# An antibody Fv against an archaeal nucleotidyltransferase domain protein

The target is a nucleotidyltransferase domain-containing protein from a Candidatus Woesearchaeota archaeon, and the binder is an antibody Fv. All structures and outcomes here are computational predictions, and none comes from an experiment.

Target sequence: MKSLPKLGQEEYIKSSQDKETKRWSIGLNRNNPQIMQLKKIDNLRLIYESNLADYLEEKFAETTIILFGSYSRGEDIINSDIDIAIIGRKDKLIDLSSYENILERKININCYDSLKNINKHLKENLFNGILLAGGFEI

Starting design: VH: EVQLVQSGAEVKKPGSSVKVSCKASGGSFSRVRINWVRQAPGQGLEWMGGILVIINRTNYAQKFQGRVTITADESTSTAYMELSSLRSEDTAVYFCARTDLWFGELKEIWGQGTMVTVSS VL: QSVLTQPPSASGTPGLRVTISCSGSSSNLDIFGGNWYQHLPGTAPKLLIHSKNKRPSGVPDRFSGSKSGTSASLAISGLQSEDEADYYCAALDSSLRVRVFGGGTKLTVL

Predicted complex (target, then binder):
């Protein structure tokens, strides 16, 4: 038999404001690690239910498409951007206005010709992301 | 076709709370965003907050943070907005608006509005 | 008052074109597509334009929207007497983490 803390659910979610940027952040309480995974699942559900994933696959055919950053990890705060990497193409402007309206978040498209030109830290971030389309050839 | 039907007009005393309901007739309720917007007499439209129903995620205007609570009940296809610590300046018509998440053609349906009058 | 600035009134001549402006900032209209609403007194608002220039089904094609930088514009061609209404621009705002409305423009058809 186990017990939860007597305090309210605020103990599972913390919020703060960064003094330098005036940004709000919400940190997940590490005493319940499933909260971040459930949030990651919810975020991925929204990417597909809004049709954003299919739209990206249509616009960037035959590329590798990765959801990365805090949104992909369930670590996002209320105004965090949605970060998308496109591997195998140069920059291409596409209309994201409807998706940003529905998701209430800015969507950043980051295009890279190949993984060879990506620094180690960014590459690690991409590999910890969620593959939406395509894949990596070994 | 989807319609939003809101609860009836209310008269409230200062310091009390009001809870307005917004029921969808027909259509899926789980793949929507519900926004709440009010209009005080002689004033423009003012966004109060909203809920992304599928993941139960709310967002509130700073002005109402701490006084407004927005919830949704998928089983009854009903959204709720509760505004506490009412003041006379909260006298307004309160609207709910439903935006479908599915891409293709963005559809937005508005409820008929609920008049809330705050007077002693 | 409002983060988005609209003229409080506008007027137009039947059959001609009228344009209603909306001025925003780098945190809203510069980044995001804006919406336009028609509001007839005693009714619910009606979405005319979403995502800067897209028209929902059932909205006549004489209504059009555009956005340039921090500004949005609603144009109504072939102006009709029933177009007399209040018009609101709206947008997401990244710094406020909210949706915002303009102050509204009362359109009179002369």
């Amino acid at each position: 038999m186990k017990s939860l803390p007597k305090l309210g659910q605020e103990e599972y979610i913390k919020s703060s404001q960064d003094k330098e940027t005036k940004r709000w952040s919400i940190g997940l309480n590490r005493n319940n690690p499933q909260i971040m995974q459930l949030k990651k699942i919810d975020n991925l559900r929204l990417i597909y239910e809004s049709n954003l994933a299919d739209y990206l696959e249509e616009k960037f055919a035959e590329t590798t498409i990765i959801l990365f950053g805090s949104y992909s990890r369930g670590e996002d705060i209320i105004n965090s951007d949605i970060d998308i990497a496109i591997i195998g193409r140069k920059d291409k402007l596409i209309d994201l206005s409807s998706y940003e309206n529905i998701l209430e978040r800015k969507i950043n498209i980051n295009c890279y010709d190949s993984l060879k030109n990506i620094n180690k830290h960014l590459k690690e971030n991409l590999f910890n992301g969620i593959l939406l389309a395509g894949g990596f050839e070994i | 076709e989807v319609q939003l039907v809101q609860s009836g007009a209310e008269v409230k005393k200062p310091g009390s709370s009001v809870k307005v309901s917004c029921k969808a007739s027909g259509g899926s309720f789980s793949r929507v965003r519900i926004n709440w917007v009010r209009q005080a007499p002689g004033q423009g439209l003012e966004w109060m907050g909203g809920i992304l129903v599928i993941i139960n995620r709310t967002n509130y205007a700073q002005k109402f943070q701490g006084r407004v609570t927005i919830t949704a009940d998928e089983s009854t296809s009903t959204a709720y907005m509760e505004l506490s610590s009412l003041r006379s300046e909260d006298t307004a018509v309160y609207f709910c608006a439903r935006t479908d998440l599915w891409f293709g053609e963005l559809k937005e349906i508005w409820g008929q509005g609920t008049m809330v009058t705050v007077s002693s | 008052q409002s983060v988005l600035t609209q003229p409080p009134s506008a007027s137009g001549t039947p059959g001609l074109r009228v344009t209603i402006s909306c001025s925003g900032s780098s945190s809203n209209l510069d980044i995001f597509g804006g919406n336009w609403y028609q509001h007839l007194p005693g009714t619910a608002p009606k979405l005319l334009i979403h995502s800067k220039n897209k028209r929902p089904s059932g909205v006549p094609d004489r209504f059009s929207g555009s956005k340039s930088g921090t500004s949005a514009s609603l144009a109504i061609s072939g102006l009709q007497s029933e177009d007399e209404a209040d018009y609101y621009c709206a947008a997401l705002d990244s710094s406020l983490r909210v949706r915002v409305f303009g102050g509204g423009t009362k359109l009179t058809v002369l």

The starting Fv lies across two helical stretches of the target. Heavy CDR-H1 and CDR-H2 cover the first, from Asp42 to Glu49. Heavy CDR-H3 and the light chain meet the second, from Ser97 to Ile102, and the loop after it, where both chains form salt bridges to Glu104.

Binder residues are labelled heavy or light, and all others belong to the target. Numbering is sequential along each chain rather than by an antibody scheme. Each round mutates the template, the best design so far, and is compared with it.

## Round 1

Heavy p.Thr58Met changes a residue with no steady target contact, while light p.Ser51Gln replaces a serine that rests against Ser97 and hydrogen-bonds to Ser98. Affinity is expected to stay about the same, and the template is kept.

Light Gln51 still meets Ser97 but loses the hydrogen bond, and heavy Met58 finds no partner. The pose shifts and heavy Asn59 bonds to Glu104, perhaps offsetting the loss.

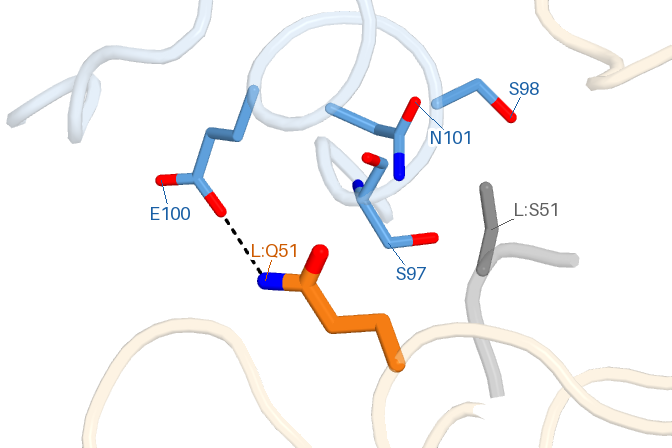
Light p.Ser51Gln is shown near target Ser97, Ser98 and Asn101, with the old side chain gray, the new one orange and target residues blue. The close-ups each come from a single predicted structure, whose polar contacts are dashed; the text goes by what most predictions agree on, which may be fewer bonds.

## Round 2

Heavy p.Leu52Arg and p.Ile55Asn replace two residues lying against Leu46, the second also touching Asp42. Heavy p.Thr58Gly accompanies them. The set is predicted to destabilize the complex severely and is dropped.

No reliable pose emerges. Surrounding a hydrophobic leucine with charged and polar groups is a plausible cause, though the glycine may contribute.

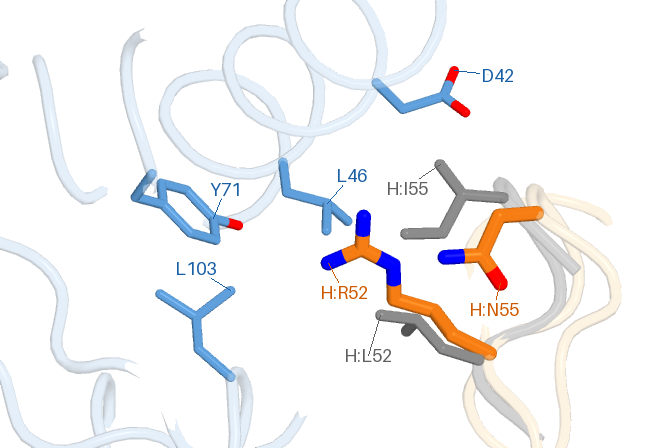
Heavy p.Ile55Asn and p.Leu52Arg are overlaid on the template's pose near target Asp42 and Leu46.

## Round 3

Heavy p.Ile54Thr alters a side chain that packs against Arg45 and Glu49. The mutation is computed to be unfavorable, so the isoleucine stays.

Heavy Thr54 keeps both neighbors and adds a hydrogen bond to Glu49. Further bonds form to Tyr99 and Ser97, while light Phe32 leaves Glu100. The new bonds apparently do not repay the lost nonpolar surface: even charged residues have aliphatic stems that suit a hydrophobic partner.

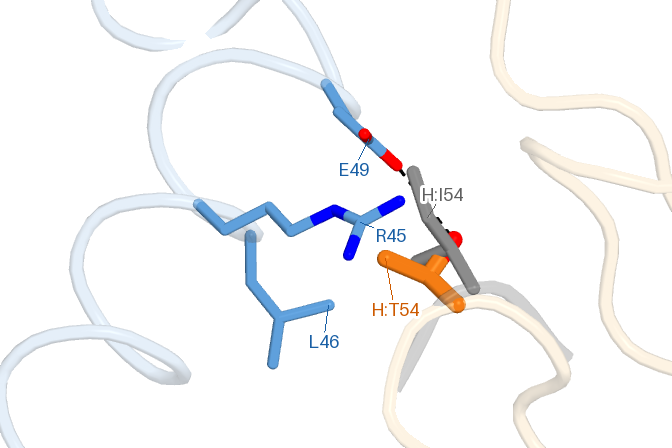
Heavy p.Ile54Thr is shown with target Arg45, Leu46 and Glu49.

## Round 4

Heavy p.Asn59Asp puts a negative charge on a residue that only grazes Glu104. Predicted affinity is essentially unchanged, and the template stands.

Heavy Asp59 sits near the like charge of Glu104, but heavy Arg57 gains a salt bridge to that glutamate and light Phe32 packs against it. Repulsion and attraction may roughly cancel.

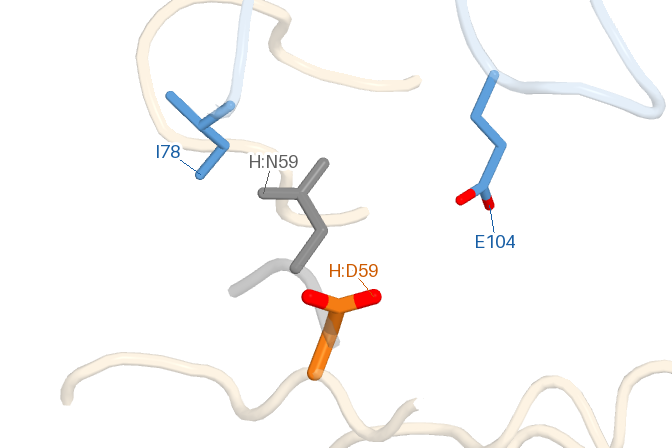
Heavy p.Asn59Asp is shown with target Ile78 and Glu104.

## Round 5

Heavy p.Arg31Lys changes a salt-bridge partner of Glu49, and heavy p.Arg57Lys a hydrogen-bond partner of Asn43. Light p.Asn35Ser shortens a residue bonded to Asn101. Together they are computed to be neutral and are not adopted.

Heavy Lys31 keeps the salt bridge, but hydrogen bonds to the Glu49 backbone, Asn43 and Asn101 disappear. In a shifted pose, the heavy chain gains contacts with Leu46, Asn101 and Glu104, which may compensate.

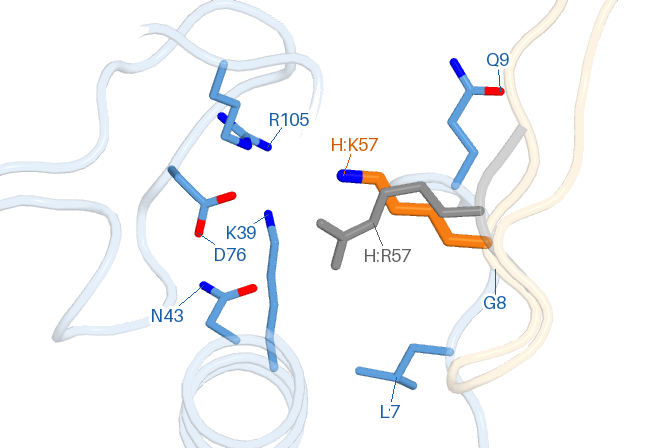
Heavy p.Arg57Lys is shown with target Lys39, Asn43 and Arg105.

## Round 6

Light p.Phe32Glu replaces a ring that lies against Glu100, Arg105 and Lys106. This is expected to reduce affinity, and the phenylalanine is retained.

The variant has no dependable pose. Although two neighbors are basic, a carboxylate probably cannot replace the ring's broad contact with their stems, and Glu100 could repel it.

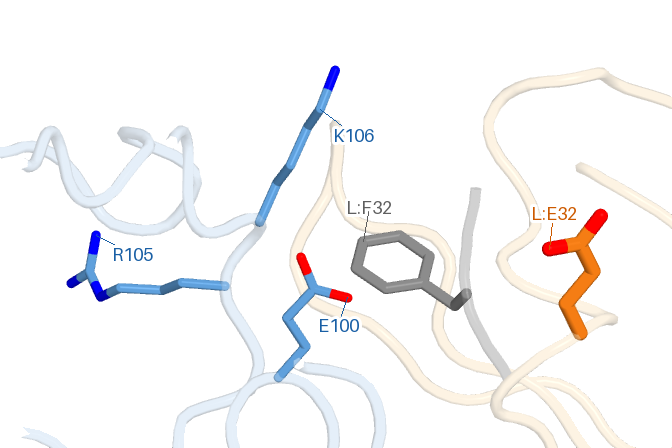
Light p.Phe32Glu is overlaid on the template's pose beside target Glu100, Arg105 and Lys106.

## Round 7

Heavy p.Leu101Tyr enlarges a residue that packs against Ile102, and light p.Ser51Gln again replaces the serine beside Ser97 and Ser98. A large loss of affinity is predicted, and the pair is discarded.

The complex cannot be modelled with confidence. Because the glutamine was tolerated in round 1, albeit with another partner, suspicion falls on the tyrosine, which may be too bulky or polar here.

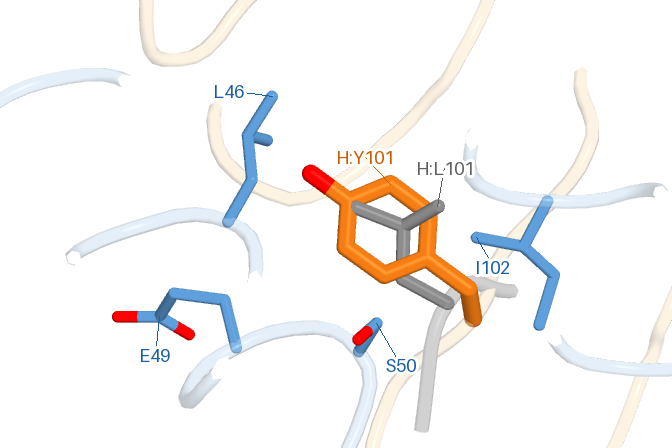
Heavy p.Leu101Tyr is shown with target Leu46, Ser50 and Ile102.

## Round 8

Heavy p.Leu106Tyr and light p.Leu92Phe substitute rings for leucines touching Ile102 and Glu104, respectively. Light p.His50Asp changes a framework residue that brushes Ser98 and Asn101. The combination is predicted to destabilize the complex and is set aside.

Light Phe92 still meets Glu104, but heavy Tyr106 and light Asp50 have no steady partners. The pose moves, gaining hydrogen bonds to Ser98 and Asn101 while breaking the salt bridge from light Lys54 to Asp95. Losing that bridge and the packing on Ile102 may explain the result.

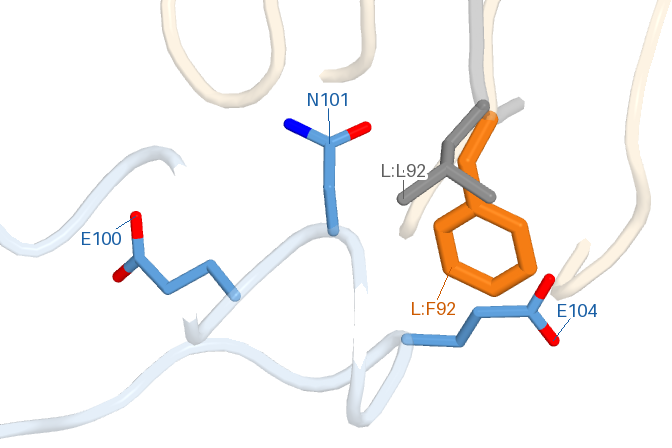
Light p.Leu92Phe is shown with target Glu100, Asn101 and Glu104.

## Round 9

Heavy p.Arg31Tyr removes the charge paired with Glu49, and light p.Ser51Arg lengthens the residue beside Ser97 and Ser98. Light p.Arg97Asp reverses a charge resting on Ile78 and Asn79. The trio is computed to be strongly unfavorable, leaving the template in place.

No trustworthy pose is found. Losing the salt bridge that lysine preserved in round 5 could matter, but the three effects cannot be separated.

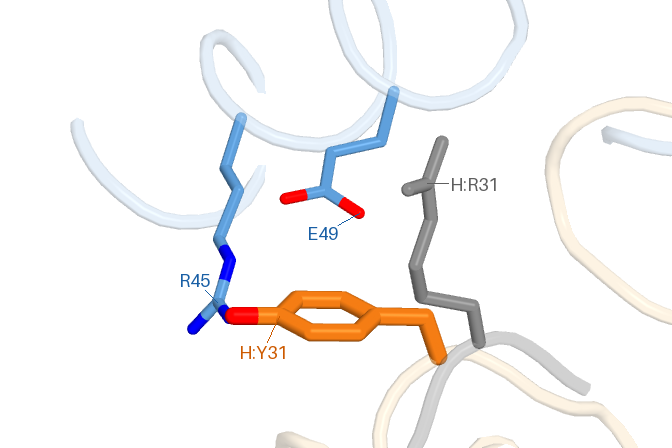
Heavy p.Arg31Tyr is overlaid on the template's pose near target Arg45 and Glu49.

## Round 10

Heavy p.Ile55Val trims a side chain touching Asp42 and Leu46, and light p.Gly33Asn adds one where there is no steady contact. The pair is expected to enhance affinity, and the variant becomes the template.

Heavy Val55 keeps both contacts, while light Asn33 has no steady partner. Heavy Asn59 bonds to Glu104 and heavy Leu106 reaches Asn101, though heavy Arg31 loses its bond to the Glu49 backbone. Both gains also appeared in round 5 without net benefit, so the contacts do not clearly explain the result.

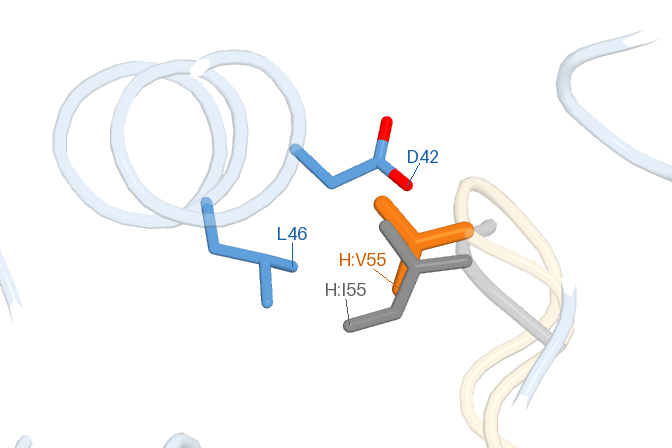
Heavy p.Ile55Val is shown with target Asp42 and Leu46.

## Round 11

Heavy p.Gly104Tyr adds a ring where glycine skims Ser98 and Tyr99, and light p.Ser51Trp replaces a hydrogen-bond partner of Ser98. Affinity is expected to fall sharply, and neither is kept.

Light Trp51 packs against Ser97 and Ser98 without the bond, while heavy Tyr104 only grazes Tyr55 and Tyr99. Light Arg97 gains contact with Asn79, but the Asp95 salt bridge and some packing on Asn101 and Glu104 are lost. Two large rings probably crowd this helix.

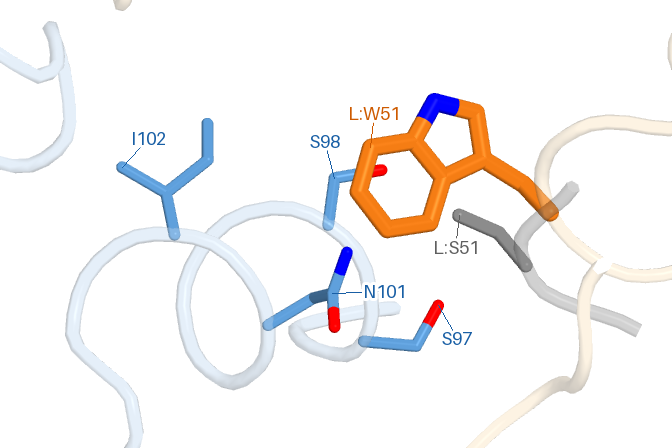
Light p.Ser51Trp is shown with target Ser97, Ser98, Asn101 and Ile102.

## Round 12

Heavy p.Asn56Leu changes a residue lightly touching Lys6, Gly8 and Gln9, and light p.Leu96Met one that brushes Ile78. Light p.Arg99Tyr replaces an arginine that bonds to the Asn101 backbone and forms a salt bridge with Glu104. The computed effect is unfavorable, so the template is unchanged.

Light Tyr99 and light Met96 make no steady contact, and heavy Leu56 merely skims Leu7 and Gln9. Light Asn33 now meets Ser97. Losing the arginine's two polar links is the likeliest cost, although it is not tested alone.

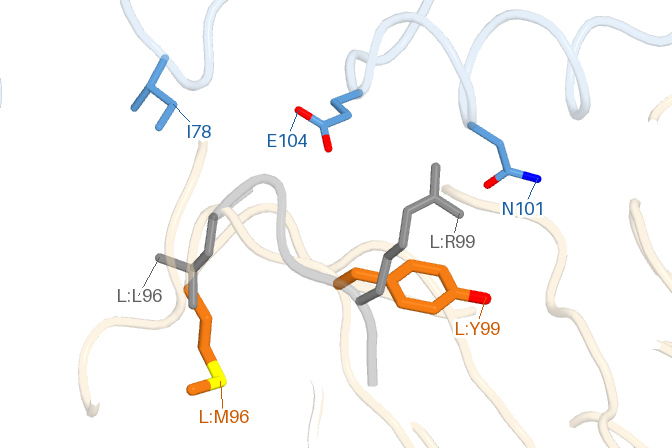
Light p.Arg99Tyr and p.Leu96Met are shown with target Ile78, Asn101 and Glu104.

## Round 13

Heavy p.Arg57Asn shortens and neutralizes the residue bonded to Asn43. The complex is predicted to be about as stable as before, and the arginine remains.

Heavy Asn57 has no steady partner, and the backbone of heavy Thr58 loses a bond to Gln9, while heavy Leu101 gains contact with Ser50. As in round 5, the Asn43 bond appears dispensable.

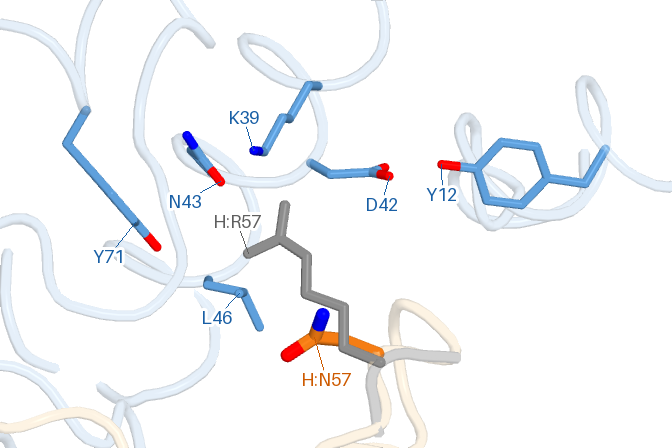
Heavy p.Arg57Asn is shown with target Lys39, Asp42 and Asn43.

## Round 14

Heavy p.Asn56Gly removes the side chain that brushes Lys6, Gly8 and Gln9. The mutation is predicted to stabilize the complex and enters the template.

Heavy Gly56 makes no steady contact, and the bond from heavy Thr58 to Gln9 is lost. No new contact accounts for the gain. Glycine may ease the CDR-H2 turn or relieve crowding near the target's N-terminus.

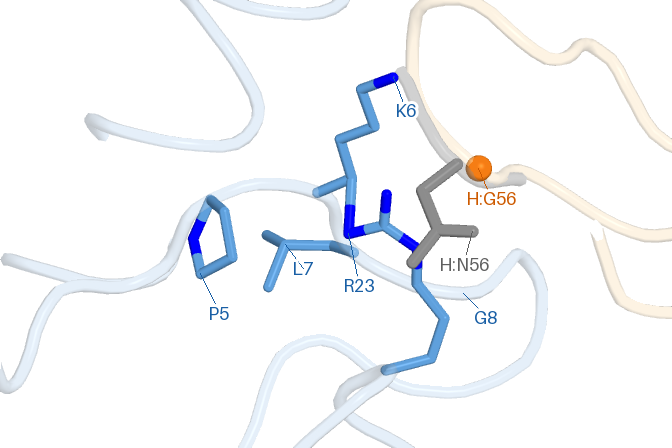
Heavy p.Asn56Gly is shown with target Lys6, Leu7 and Gly8.

## Round 15

Heavy p.Arg33Lys changes a residue that bonds to the Ile102 backbone and both packs and pairs with Glu104. Heavy p.Leu52Phe enlarges a neighbor of Leu46, and light p.Ser94Arg lengthens a residue with no steady contact. The set is expected to enhance affinity and is carried forward.

Heavy Lys33 keeps only the salt bridge, while heavy Phe52 spans Leu46, Ile102, Leu103 and Glu104. The pose shifts, light Arg94 takes over from light Phe32 against Lys106, and heavy Arg57 no longer sits close to the like charge of Arg105. The ring's wider hydrophobic contact is a plausible contributor, but no mutation is isolated.

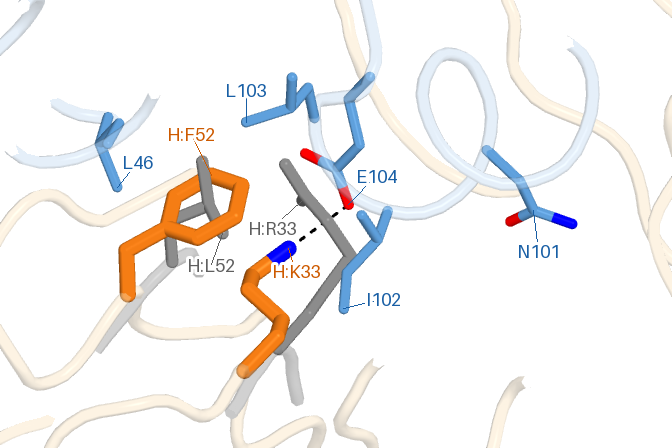
Heavy p.Leu52Phe and p.Arg33Lys are shown with target Leu46, Ile102, Leu103 and Glu104.

## The final design

The best design is the round 15 variant, with a confidently modelled interface and predicted affinity far above the start. It carries heavy p.Arg33Lys, p.Leu52Phe, p.Ile55Val and p.Asn56Gly, with light p.Gly33Asn and p.Ser94Arg.

Final design: VH: EVQLVQSGAEVKKPGSSVKVSCKASGGSFSRVKINWVRQAPGQGLEWMGGIFVIVGRTNYAQKFQGRVTITADESTSTAYMELSSLRSEDTAVYFCARTDLWFGELKEIWGQGTMVTVSS VL: QSVLTQPPSASGTPGLRVTISCSGSSSNLDIFNGNWYQHLPGTAPKLLIHSKNKRPSGVPDRFSGSKSGTSASLAISGLQSEDEADYYCAALDRSLRVRVFGGGTKLTVL

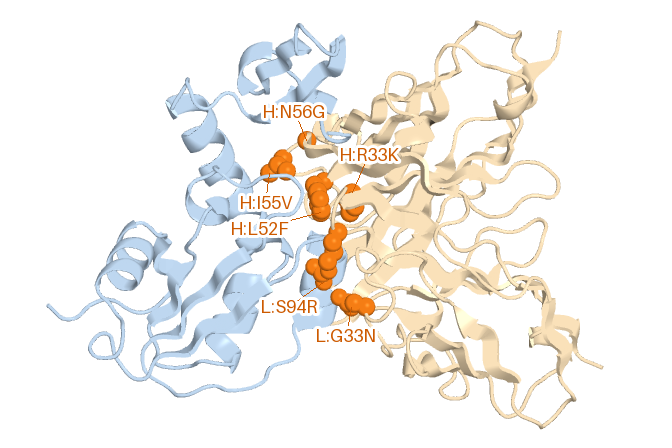
The whole final complex is shown with the target pale blue, the binder pale orange and side chains that differ from the start as orange spheres.

## What the target wants from a binder

The predictions favor nonpolar cover over target Leu46, Ile102 and Leu103 and the stems of Arg45 and Glu49. Phenylalanine at heavy 52, isoleucine at heavy 54, valine at heavy 55 and leucines at heavy 101 and 106 supply it. Positive residues suit the surrounding acids: heavy 31 for Glu49, heavy 33 and light 99 for Glu104, and light 54 for Asp95. Glycine is preferred at heavy 56 and phenylalanine over glutamate at light 32, while heavy 57 and 59 tolerate the polar alternatives tried.

The clearest things to avoid, each tested alone, are threonine at heavy 54 and glutamate at light 32. Combined mutations also argue against polar groups facing Leu46, tyrosines at heavy 101, 104 and 106, very large residues at light 51, and removing the charges paired with Glu49 or Glu104. An extra hydrogen bond is not, by itself, a sign of better predicted affinity.